Designing a minibinder against a discoidin domain-containing protein

The target is a discoidin domain-containing protein from the Terrabacteria group, possibly a single domain of it: MNILDRANYSDVTISPQQDPEPQPRPNLALGKPATASTSAGSTPGLAVDGNVSTRWGSERTDDQWFQVDLGAPTSVRGVTMLWEAAYARSYALQVSDDGTSWRDVRSTTAGAGGVETVDFAPTTTRYVRMPGIQRATQYGYSLWEFQVH

The starting design is a 94-residue minibinder: QELSLSERIKRFLIRAVEKYSGAISGKRAKILEEAEREGLSRELVEEVLDAFFDPGSIEEAVDIILDFREKGEPDKALEYLDRIFEVYEARLRQ

The site is made largely of loops. Binder helices 1 and 3 meet the target's N-terminal segment around I3, L4, R6 and A7. Helix 4 lies against target A85, T137 and Y139, while helix 5 runs past target Y87, the A112 to V115 stretch, V52 and W144.

Nothing here is measured in a lab: every structure and every outcome is a computed prediction. Each round makes substitutions in the parent sequence, meaning the best binder design so far.

Round 1. Problem: Does E47Q+R83Y favour or disfavour predicted binding? Solution: It strongly disfavours it, and the parent sequence stays. In the parent, binder E47 touches target I3 and forms a salt bridge with R6, while binder R83 lies along target A112, G113 and G114. The variant cannot be placed reliably on the target. Glutamine removes the charge and tyrosine replaces a flexible chain with a rigid ring, so either could be responsible.

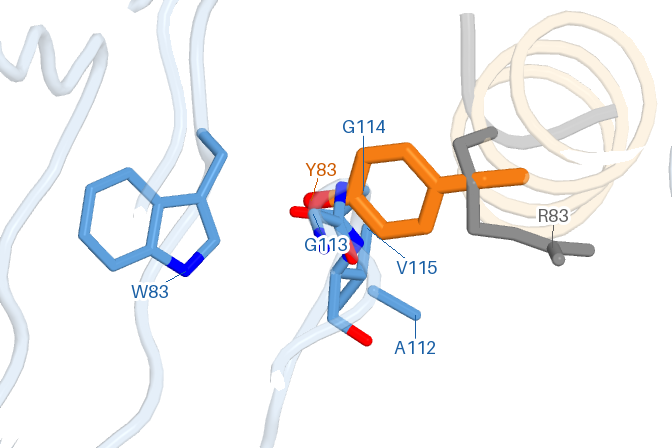
R83Y, with the variant laid onto the earlier pose, shows the old side chain in gray, the new one in orange and target W83, A112, G113, G114 and V115 in blue. Here and below, any dashes link polar atoms that lie close in one sampled model; the discussion ignores those that don't recur across predictions.

Round 2. Problem: Should I prioritize L5A when choosing binders to make? Solution: There is no particular reason to; predicted binding is about the same, and the parent stays. Binder L5, in helix 1, rests on target A7 and makes a backbone hydrogen bond to N8. Alanine keeps the A7 contact without that bond, suggesting that a large side chain is unnecessary here.

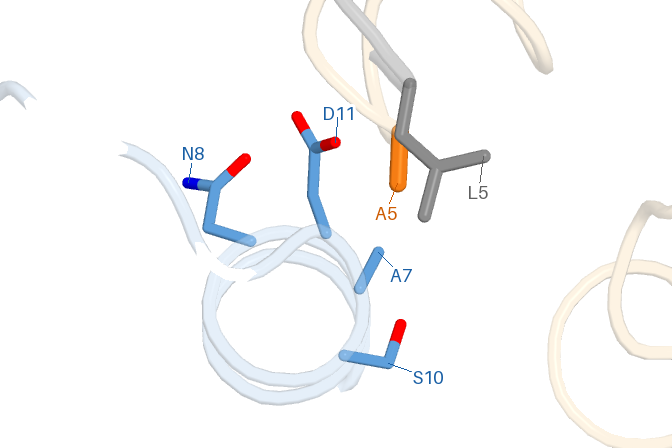
L5A is shown near target A7, N8, S10 and D11, with the old binder laid onto the new pose.

Round 3. Problem: Does L5N+L44I help, hurt or come out neutral? Solution: It is predicted to be neutral and is not kept. Binder N5 retains leucine's contacts and adds hydrogen bonds to target D11 and the A7 backbone. Binder I44, in helix 3, touches target R6 as well as A7, and binder V87 picks up target V115. The new hydrogen bonds may only repay the cost of displacing water.

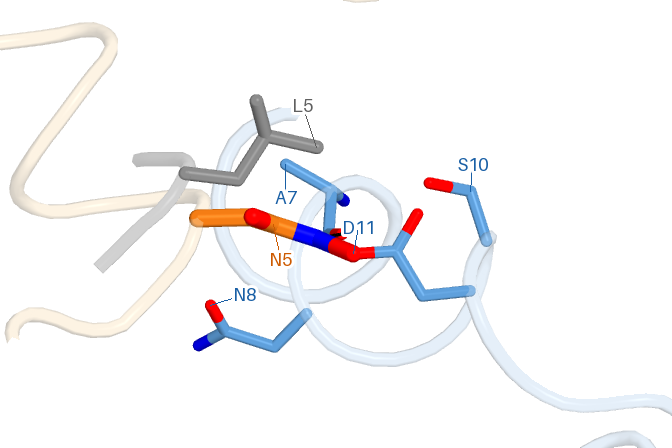
L5N is shown with target A7, N8, S10 and D11.

Round 4. Problem: Is S21G+S41D favourable or unfavourable for binding? Solution: It is predicted to be favourable, and this becomes the parent sequence. Both positions sit in binder loops, with no lasting target contact before or after. Elsewhere, binder S6 loses its hydrogen bond to target N8, and binder E47 its contact with target I3. The contacts do not explain the gain, and neither substitution can be credited alone.

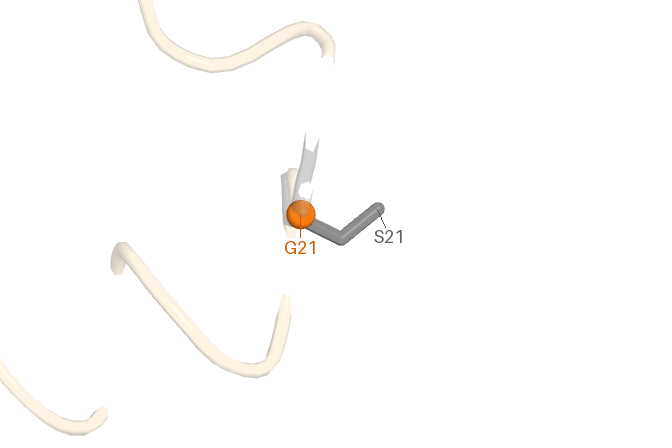
S21G is shown with no target residue close enough to draw.

Round 5. Problem: Does G56I deserve priority? Solution: No; predicted binding falls sharply, and the parent stays. Binder G56 sits in the loop before helix 4, where its backbone hydrogen-bonds to target R55. With isoleucine, no dependable bound arrangement emerges. Glycine allows backbone angles that a branched side chain resists, so the loop may be strained or crowded.

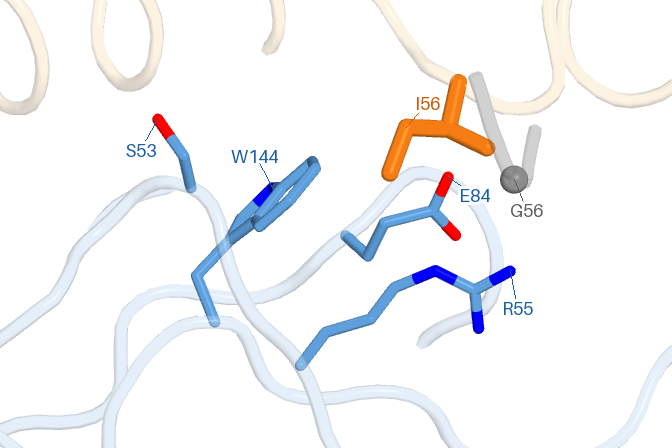
G56I is shown with target S53, R55, E84 and W144.

Round 6. Problem: How does E86R+R91K rate: helpful, harmful or neutral? Solution: It is very harmful in the prediction and is dropped. On the parent's helix 5, E86 touches target V115, while R91 lies against target V52 and W144 and hydrogen-bonds to the V52 backbone. The variant's position is uncertain. Either the charge reversal or the loss of arginine's broad, flat hydrogen-bonding group could matter.

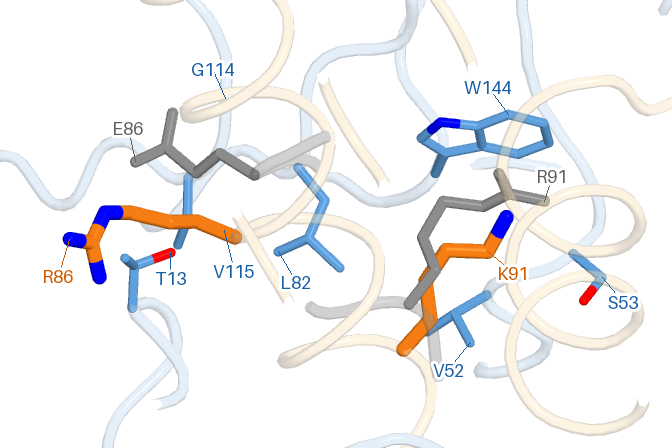
R91K and E86R are shown with target T13, V52, S53, L82, G114, V115 and W144.

Round 7. Problem: Would L5E+G56I favour or disfavour binding? Solution: It is expected to disfavour it heavily, so the parent stands. Binder L5 has no persistent target contact in this parent, whereas G56 bonds to target R55. The variant finds no convincing fit. G56I alone does similar damage, so the effect of glutamate at position 5 cannot be read.

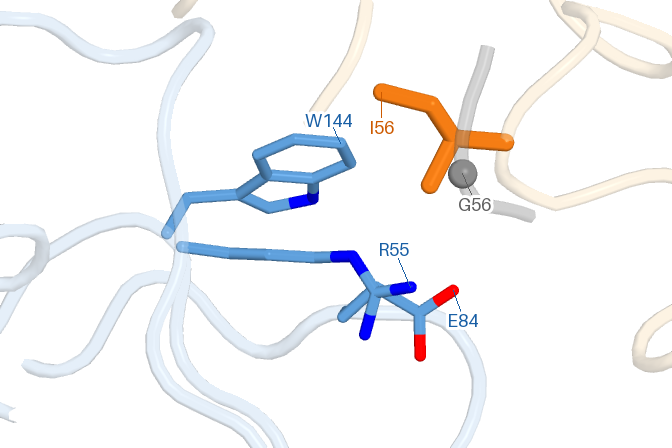
G56I appears beside target R55, E84 and W144.

Round 8. Problem: Should G56K+E86H be among the first binders made? Solution: No, set it aside; computed binding drops steeply. The substitutions alter the glycine that bonds to target R55 and the glutamate that rests on target V115, and the new contacts cannot be assigned. Lysine might strain the loop or repel R55, and histidine might fit poorly against V115, but the pair leaves the cause open.

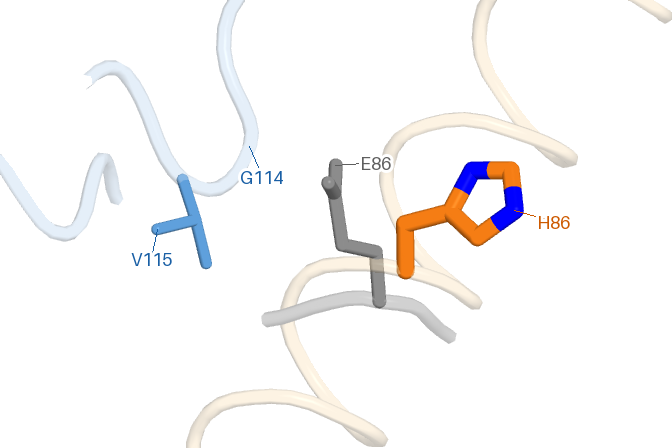
E86H is shown by target G114 and V115, with the variant laid onto the earlier pose.

Round 9. Problem: Does I9L+G56I help, hurt or do neither? Solution: It hurts predicted binding badly and is not carried forward. Binder I9, in helix 1, makes no consistent target contact in this parent, and leucine is a conservative replacement. No trustworthy complex results, and losing the glycine beside target R55 is probably enough to account for that.

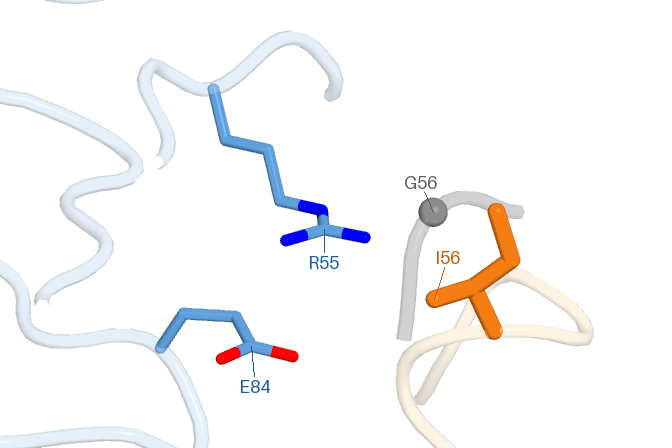
G56I is drawn with target R55 and E84.

Round 10. Problem: Does G56I+K71N work for or against binding? Solution: The prediction is strongly against, and the parent is unchanged. Binder K71, in helix 4, has no regular partner on the target, while G56 has its bond to target R55. Again the variant cannot be positioned with confidence. G56I is the likelier cause and may mask any effect of K71N.

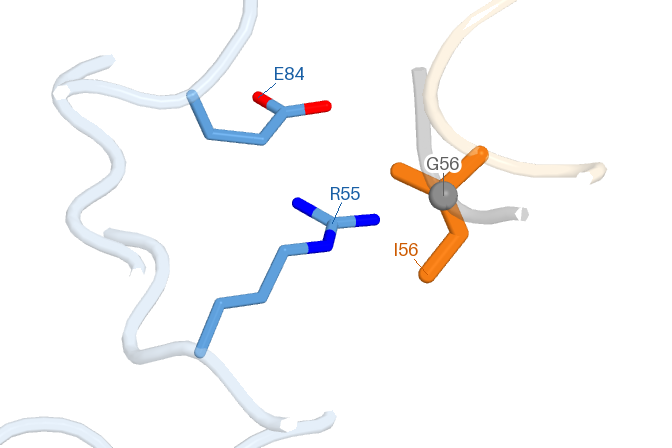
G56I is shown near target R55 and E84, with the variant laid onto the earlier pose.

Round 11. Problem: Should I prioritize D63M? Solution: No, keep the parent; modelled binding falls a long way. Binder D63, in helix 4, both touches target Y139 and hydrogen-bonds to it. The methionine variant has no reliable placement. A short carboxylate is a good partner for a tyrosine hydroxyl, and a longer, mostly nonpolar side chain probably cannot fill that role.

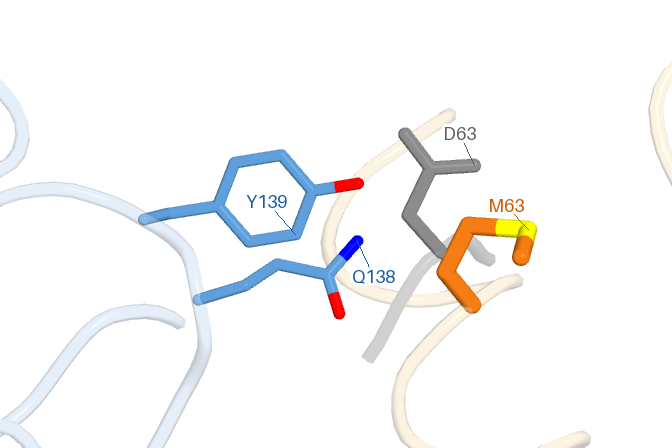
D63M is shown with target Q138 and Y139.

Round 12. Problem: Is G56I+P74A helpful, harmful or neutral? Solution: It is harmful to predicted binding, and the parent stays. Binder I56 leans on target W144, in place of glycine's backbone bond to target R55. Position 74, in helix 5, has no stable target contact as either residue. The loss is milder than with G56I alone, perhaps because removing proline lets the binder adjust, though the contacts do not establish this.

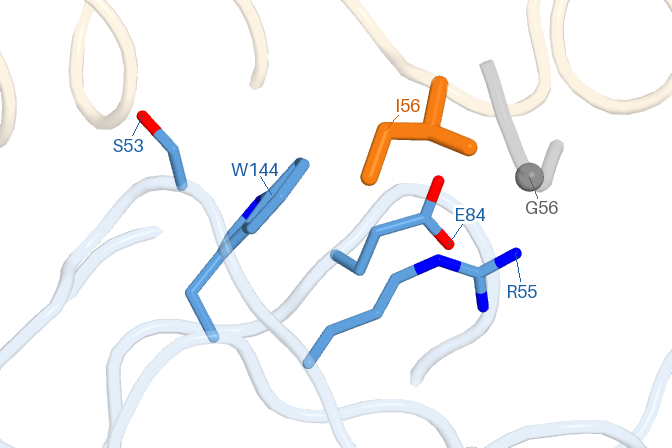
G56I appears with target S53, R55, E84 and W144.

Round 13. Problem: Does R83S favour or disfavour binding? Solution: It is predicted to disfavour it strongly and is discarded. Binder R83 stretches across target A112, G113 and G114, and with serine the complex is no longer well defined. These small target residues leave their backbone exposed, and a long, flexible side chain may cover it best. That would also fit the tyrosine variant in round 1.

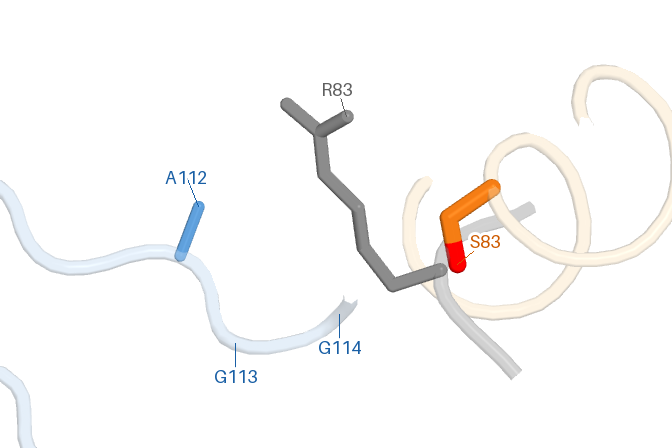
R83S is shown by target A112, G113 and G114, with the variant laid onto the earlier pose.

Round 14. Problem: Does P55Y+A61I deserve priority? Solution: Yes; predicted binding rises, and this becomes the parent sequence. In the binder loop, P55 only grazes target W144, whereas Y55 rests on target E84 and hydrogen-bonds to the W83 backbone. In helix 4, isoleucine turns alanine's marginal contact with target A85 into firm packing. Binder E47 regains target I3, and binder G56 loses its bond to target R55. This round alone cannot apportion the credit.

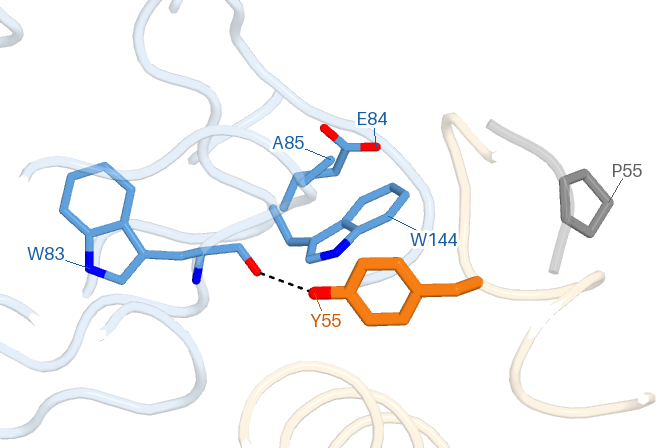
P55Y is shown with target W83, E84, A85 and W144, with the old binder laid onto the new pose.

Round 15. Problem: Does Y55P help, hurt or come out neutral? Solution: It helps predicted binding and gives a new parent sequence. Proline trades tyrosine's contacts for packing against target W144. Binder V87 gains target L82, and binder Q94 hydrogen-bonds to target Q147. Backbone bonds from binder S57 to target E84 and binder D82 to target N2 disappear, as does binder F85's contact with target I3. Only A61I now separates this design from the round 4 parent, which isolates it as beneficial, probably because it fills space beside target A85.

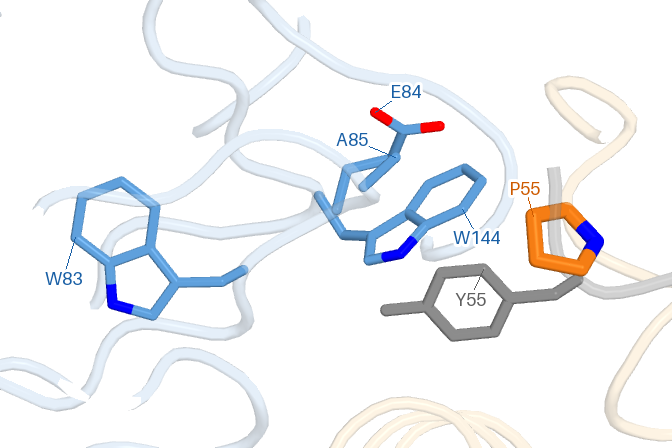
Y55P is shown with target W83, E84, A85 and W144.

Round 16. Problem: Is F68Y favourable or unfavourable for binding? Solution: It is computed to be very unfavourable, so the parent stays. Binder F68, in helix 4, just brushes target Y87 and R89. Tyrosine adds a hydrogen bond to Y87, and target R55 gains a backbone bond with binder G56 and a salt bridge with binder E60. However, binder P55, I61 and F85 lose their packing on target W144, A85 and N2, respectively. The binder may shift to make polar contacts at the expense of more valuable packing.

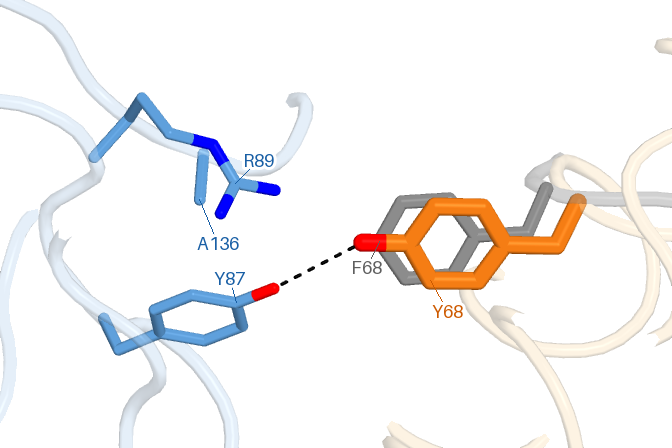
F68Y is shown with target Y87, R89 and A136.

Round 17. Problem: Should I put L5W+V87M forward for making? Solution: No, keep the parent; expected binding falls sharply. Binder L5 touches target A7, and binder V87, in helix 5, nestles against target L82, G114 and V115. With both enlarged, no credible docking is found. Crowding is plausible, but it could arise at either position.

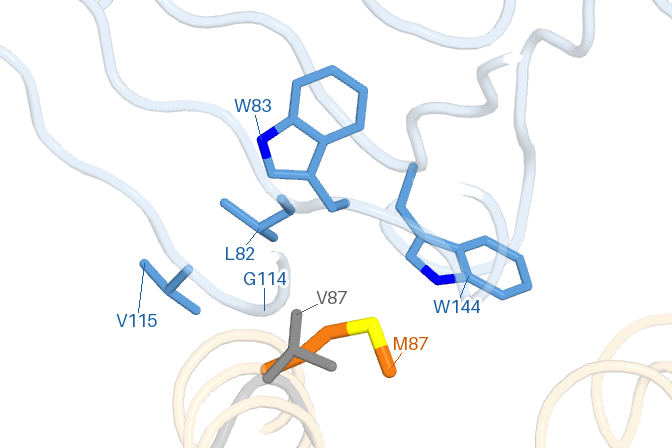
V87M is shown with target L82, W83, G114, V115 and W144.

Round 18. Problem: How does V87A rate: helpful, harmful or neutral? Solution: It is very harmful to predicted binding and is not kept. Alanine still touches target G114 but no longer reaches L82 or V115, and binder P55 loses target W144. Valine's compact branched shape appears to fill this nonpolar patch in a way that a single methyl group cannot.

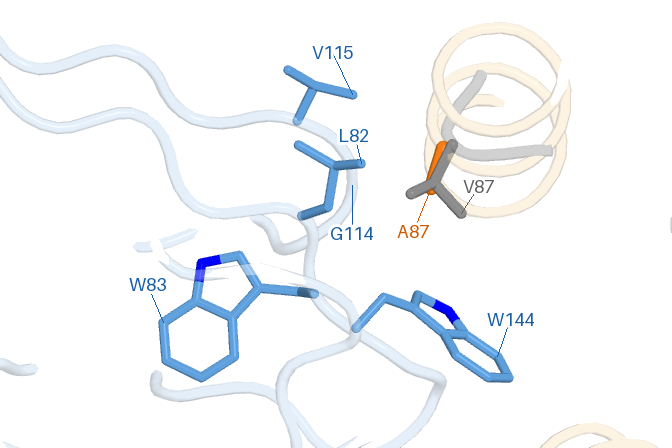
V87A is shown with target L82, W83, G114, V115 and W144.

The best design overall comes from round 15. It carries S21G+S41D+A61I, has a confidently modelled interface and is predicted to bind far better than the start.

Its sequence is: QELSLSERIKRFLIRAVEKYGGAISGKRAKILEEAEREGLDRELVEEVLDAFFDPGSIEEIVDIILDFREKGEPDKALEYLDRIFEVYEARLRQ

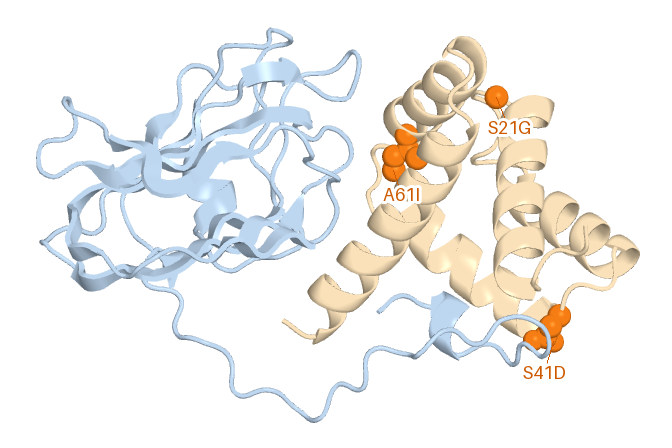
The whole final complex shows the target in pale blue and the binder in pale orange, with side chains that differ from the start as orange spheres.

The predictions favour closely fitted packing against this target. That means isoleucine at binder position 61 against target A85, valine at 87 against target L82, G114 and V115, and proline rather than tyrosine at 55, beside target W144. Single substitutions also support keeping the long arginine at 83 over target A112 to G114, and the hydrogen-bonding aspartate at 63 for target Y139. Glycine is favoured at 56, probably for its small size or backbone freedom, since better designs do without its bond to target R55.

Binder E47, which pairs with target R6, E86 on target V115, and R91 on target V52 and W144 also look worth keeping, although each is changed only alongside another substitution. The loop pair S21G+S41D helps without any lasting target contact, and binder position 5 tolerates alanine or, together with L44I, asparagine.

The predictions argue against bulk at binder position 56, shortening 83 or 87, methionine at 63 and tyrosine at 68. Extra hydrogen bonds are no assurance of a better design here, and the favoured binders are those that preserve the packing on target A85, L82, V115 and W144.